The target is a DUF6957 domain-containing protein from Pseudomonas.

Target sequence: MNEIKARLAGPALHMPGVKLDVEDAIEQVKERYPGRSHCVVSDWVWLDLAAPEEVLQGIRAQGQQPVMILAFNALYDSLDSDISESWVRTQPMVEFSDSKFFVTAHTVYVLVGDGQRRRMQLSTVLKVF

Starting nanobody sequence: QVQLQESGGGLVQPGGSLRLSCAASGFTFSSYEMYWVRQAPEKGLEWVSVIWDDGNNKYYKDSVKGRFTVSRDNAKNTLYLQMNSLKPEDAAQYYCARFTHGLSRLLSKAYRGQGTQVTVSS

Every structure and effect described here is predicted, and none is measured.

Trial 1. Binder S31, in CDR1, grazes target Q62 and Q91. With the starting nanobody as the reference, what does S31D do?

Prediction: The edit is predicted to weaken binding and is dropped. No reliable pose emerges, so the cause is unclear.

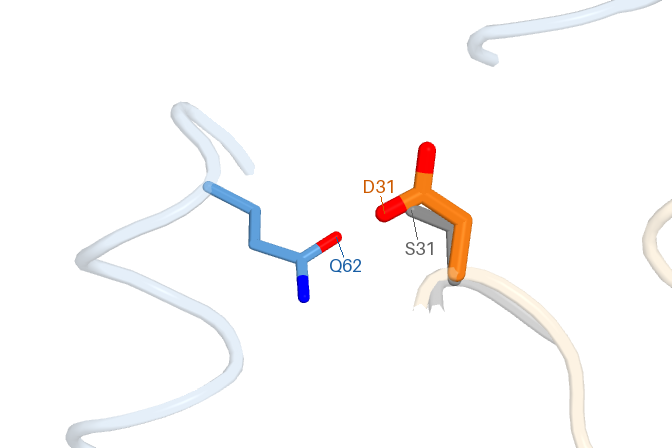
S31D is overlaid on the reference pose near target Q62, with the old side chain gray, the new one orange and target residues blue. The close-ups each come from a single predicted structure, whose polar contacts are dashed; the text goes by what most predictions agree on, which may be fewer bonds.

Trial 2. In CDR2, V50 rests against target L126. How does V50Y fare?

Prediction: It scores far below the reference and cannot be placed with confidence. Tyrosine is probably too bulky for the space that valine fills.

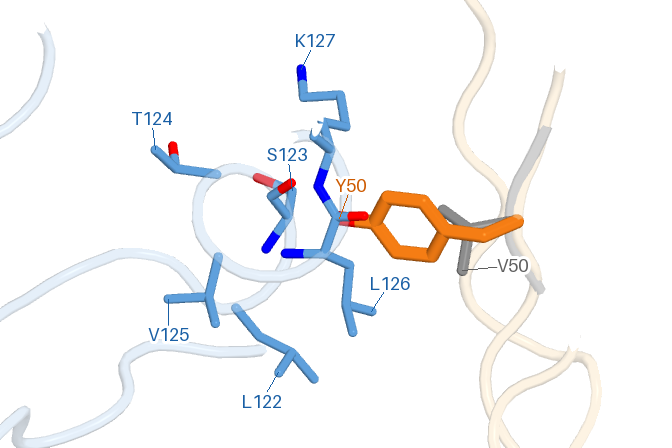
V50Y is overlaid on the reference pose beside target L122 through K127.

Trial 3. W52, also in CDR2, lies against target I59, M68, L122 and L126. What follows from W52Y?

Prediction: The variant is a much poorer predicted binder, with no dependable pose, so W52 stays. A smaller, more polar ring likely covers this hydrophobic patch less well.

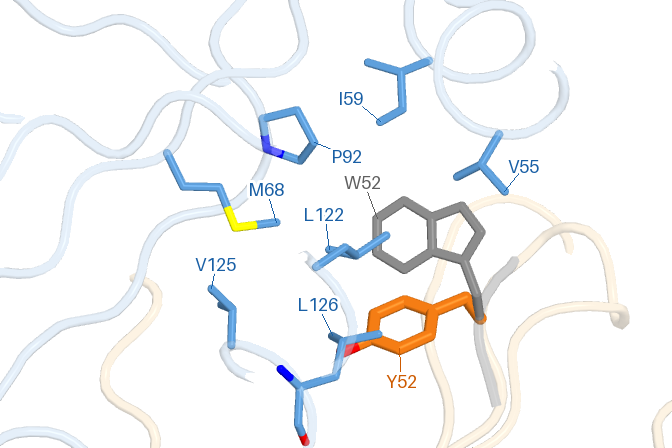
W52Y is overlaid on the reference pose among target I59, M68, L122 and L126.

Trial 4. L106, in CDR3, has no consistent contact with the target. What is the effect of L106R?

Prediction: The edit is predicted to strengthen binding and joins the reference. R106 forms a salt bridge with target D82, plausibly the source of the gain. Binder S31 adds a backbone hydrogen bond to target Q91, while binder Y35 and K109 lose hydrogen bonds to target R89 and the D82 backbone, respectively.

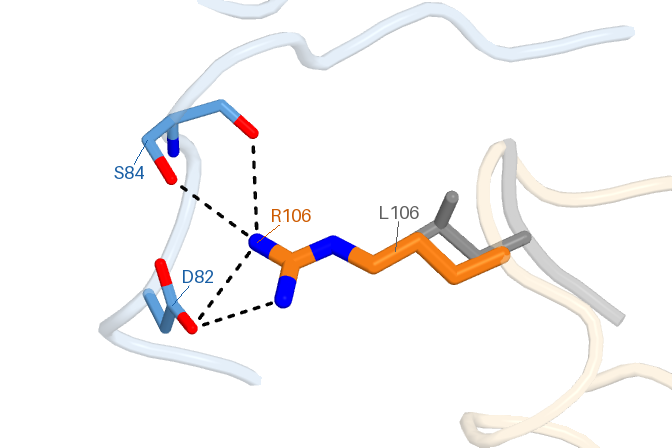
L106R is shown with target D82 and S84.

Trial 5. Y35, in CDR1, leans on target F129. What happens when Y35F removes its hydroxyl?

Prediction: The predicted effect is strongly negative, and Y35 stays. F35 only brushes target R89, and binder E33 loses its packing against target L126. The hydroxyl may help seat the ring near the charged R89, even though the reference lacks that hydrogen bond.

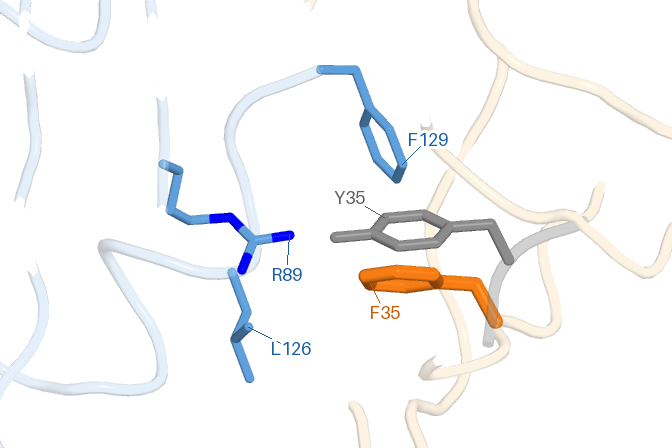
Y35F is shown with target R89, L126 and F129.

Trial 6. Y32, in CDR1, sits against target Q91. How does Y32T compare?

Prediction: The edit is predicted to be about neutral and is not kept. T32 hydrogen-bonds to target H106, while binder F99 and L107 lose their packing against target F129. These changes may cancel out.

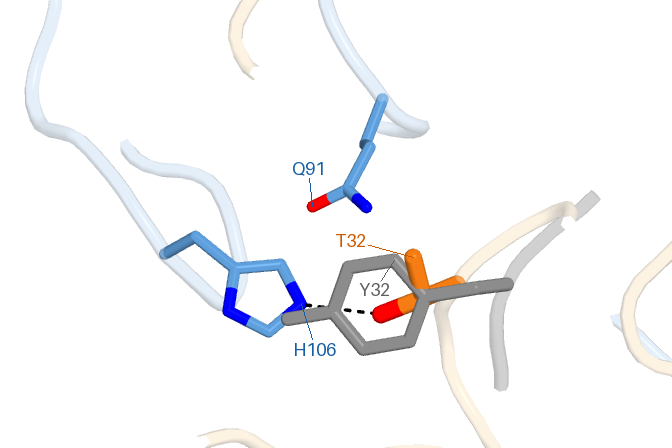
Y32T is shown with target Q91 and H106.

Trial 7. Y59, in CDR2, covers S123, L126 and K127 on a target helix. What does Y59G do?

Prediction: It scores below the reference. G59 scarcely reaches L126, and the pose shifts. Binder S31, D54 and D62 gain polar contacts with target H106, Q62 and K127, respectively, but CDR1 loses contacts with target Q91 and L126. The new pairings apparently cannot replace a ring lying across the helix.

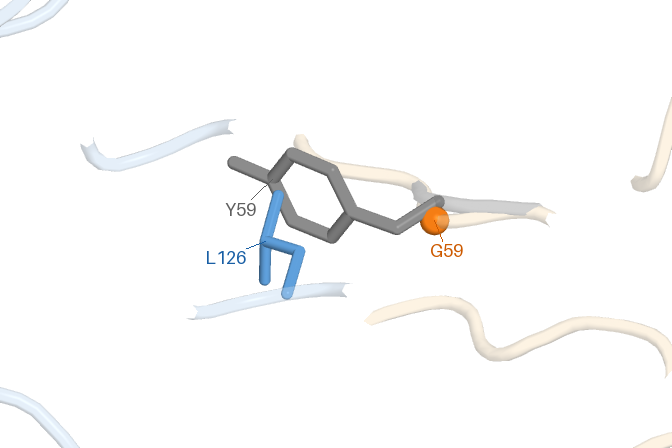
Y59G is shown near target L126, with the old binder overlaid on the new pose.

Trial 8. H101, in CDR3, nestles against target C39, V88 and Y109 and hydrogen-bonds to D77 and Y109. How does H101R fare?

Prediction: The edit is predicted to be deleterious and is dropped. R101 merely skims target T107 and Y109, and binder Y32 loses its packing against target Q91. The site seems to suit a compact, hydrogen-bonding ring better than a long charged chain.

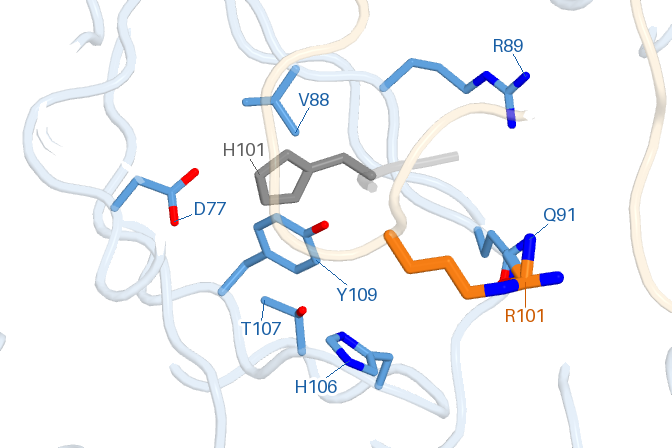
H101R is shown with target D77, V88, T107 and Y109.

Trial 9. G102, in CDR3, shares a backbone-to-backbone hydrogen bond with target R89. What follows from G102R?

Prediction: The variant is a far better predicted binder and becomes the reference. R102 forms salt bridges with target D77 and D80 and hydrogen-bonds to the backbone of D82 and S84. Arginine's reach and positive charge likely suit this acidic region. The pose shifts: binder Y35 regains its bond to target R89, and binder F99 moves from target F129 to R89 and T90. Binder R105 loses its packing against target W87, and binder K109 its salt bridge with target D80.

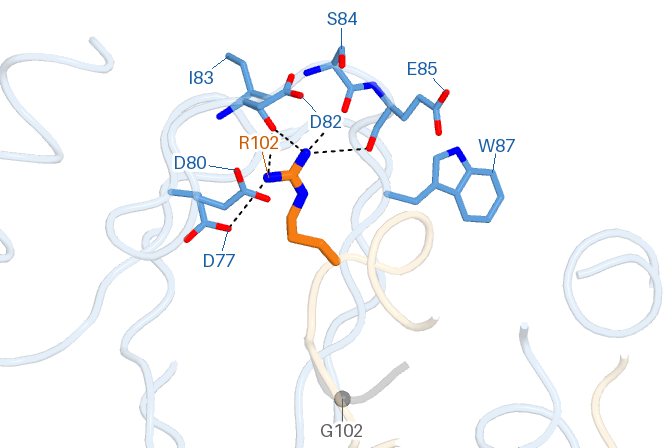
G102R is shown with target D77, D80, D82 and S84, with the old binder overlaid on the new pose.

Trial 10. R105, in CDR3, now forms salt bridges with target D80 and D82 and hydrogen-bonds to the D82 backbone. What is the effect of R105D?

Prediction: It is predicted to weaken binding greatly, so R105 stays. In a shifted pose, D105 only grazes target N2 and W87, and packing changes around binder Y59, F99 and H101. The charge reversal removes both salt bridges and probably repels the acidic loop.

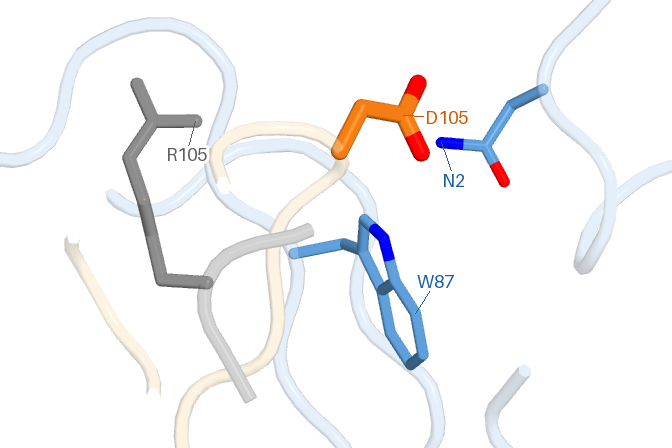
R105D is shown near target N2 and W87, with the old binder overlaid on the new pose.

Trial 11. Binder H101 retains its contacts with target C39, D77, V88 and Y109, and its backbone now bonds to that of target R89. What does H101D do?

Prediction: It scores below the reference. D101 keeps the V88, R89 and Y109 contacts but loses C39 and D77. Like arginine, aspartate seems unable to match the ring's fit, and it may also repel D77.

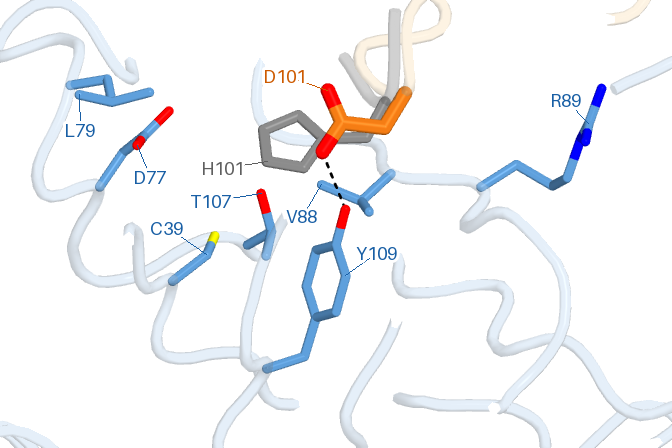
H101D is shown with target C39, D77, V88, R89 and Y109.

Trial 12. L103, in CDR3, touches target W87 and R89 and bonds backbone to backbone with W87. How does L103I compare?

Prediction: It scores about level with the reference, which keeps L103. I103 preserves those contacts and adds target V88 and F129. The backbone bond, available to either residue, may matter more than where the side chain branches.

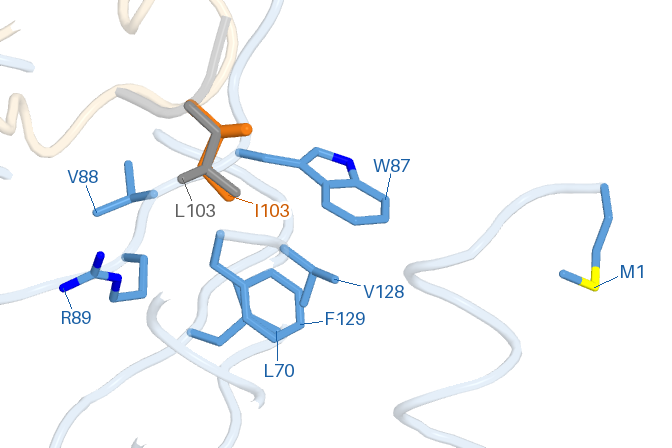
L103I is shown with target W87, V88, R89 and F129.

Trial 13. F99, in CDR3, lies along target R89, T90 and Q91. What happens with F99S?

Prediction: The edit is predicted to be highly deleterious and is dropped. The pose is uncertain, but serine is probably too small to fill the space left by the ring.

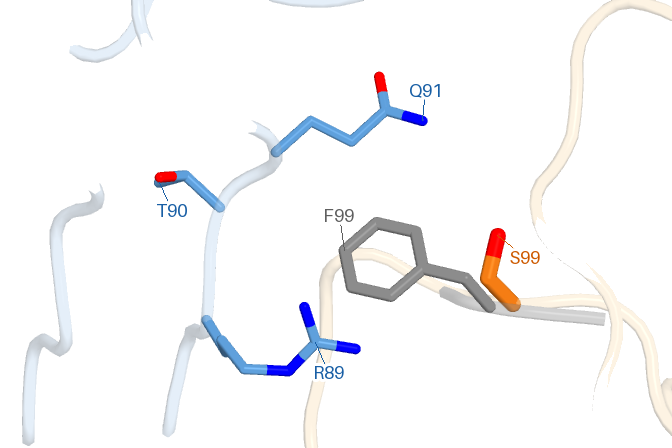
F99S is shown with target R89, T90 and Q91.

Trial 14. S31, in CDR1, hydrogen-bonds through its backbone to target Q91. What does S31D do in a reference carrying L106R and G102R?

Prediction: The predicted effect is positive, and the variant becomes the reference. D31 keeps the backbone bond and adds a hydrogen bond to target H106. The contrast with trial 1 suggests that the intervening edits position CDR1 where aspartate can reach this partner.

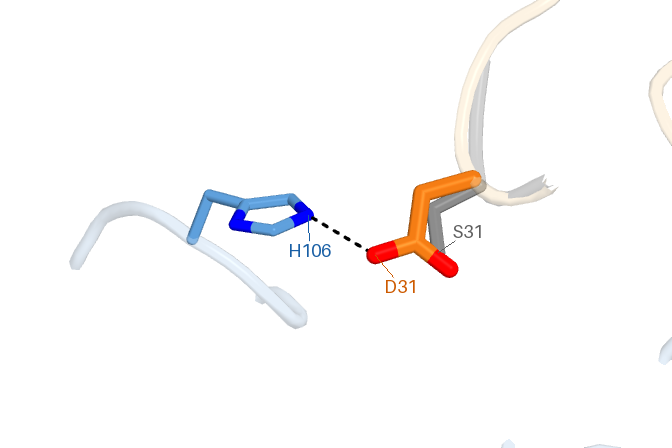
S31D is shown with target H106.

Trial 15. Binder D31 now bonds to target Q91 and H106. How does D31Y fare?

Prediction: It scores far below the reference. Y31 finds no lasting contact, and binder N57 and F99 lose their packing against target V55 and T90, respectively. The large ring likely cannot fit where the short serine and aspartate do.

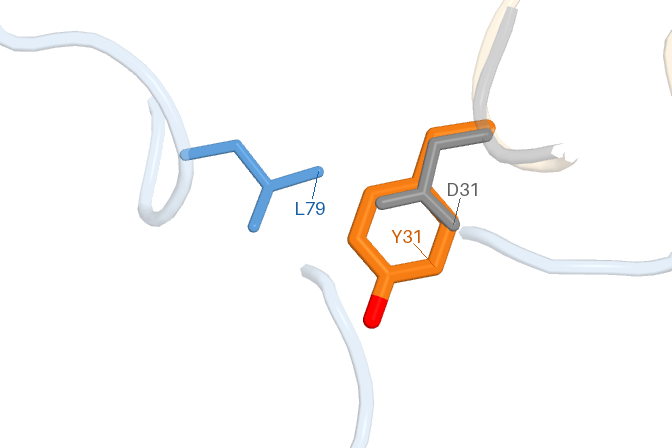
D31Y is shown with target L79, with the old binder overlaid on the new pose.

Trial 16. Binder F99 still rests on target R89, T90 and Q91. What follows from F99N?

Prediction: The variant is a much poorer predicted binder, so F99 stays. N99 hydrogen-bonds to target R89, and binder V37 and R102 gain packing, but binder D31, Y32 and E33 lose contacts with target H106, Q91 and L126, respectively. As with serine, a small polar residue seems a poor substitute for the ring's broad surface.

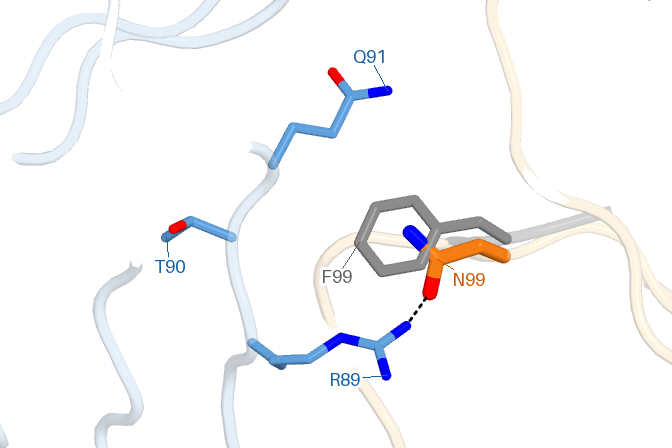
F99N is shown with target R89, T90 and Q91.

The best design in the series carries S31D, G102R and L106R and is a far better predicted binder than the starting nanobody.

Final sequence: QVQLQESGGGLVQPGGSLRLSCAASGFTFSDYEMYWVRQAPEKGLEWVSVIWDDGNNKYYKDSVKGRFTVSRDNAKNTLYLQMNSLKPEDAAQYYCARFTHRLSRRLSKAYRGQGTQVTVSS

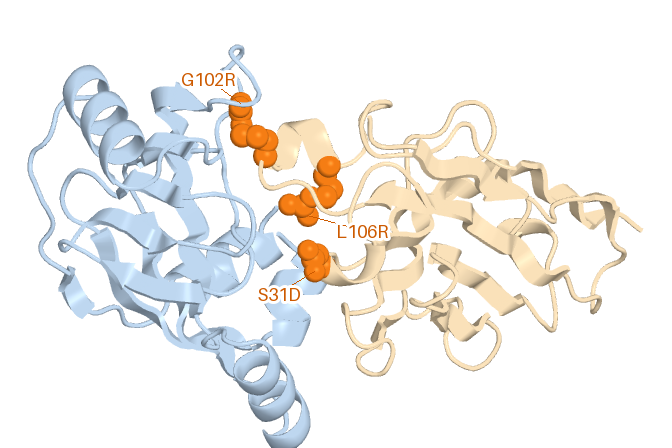
The final complex is shown with the target pale blue, the binder pale orange and the side chains that differ from the start as orange spheres.

Against this target, the predictions favor arginines at binder positions 102 and 105, facing the target's acidic D77, D80 and D82. Arginine is also favored over leucine at 106, although in the final model it bonds to the target F129 backbone instead of D82 and sits near the like charge of target R89.

They also favor keeping the binder's rings: W52 on the hydrophobic patch, Y59 across the helix, F99 along target R89 to Q91, Y35 with its hydroxyl near R89, and H101 bonded to target D77 and Y109. Binder position 50 suits a compact hydrophobic residue, and 31 suits aspartate when the pose lets it reach target H106. Positions 32 and 103 tolerate threonine and isoleucine, respectively.

The changes to avoid, by these predictions, are bulky rings at binder positions 31 and 50, acidic residues at 101 and 105, arginine at 101, and smaller side chains at 35, 52, 59 and 99.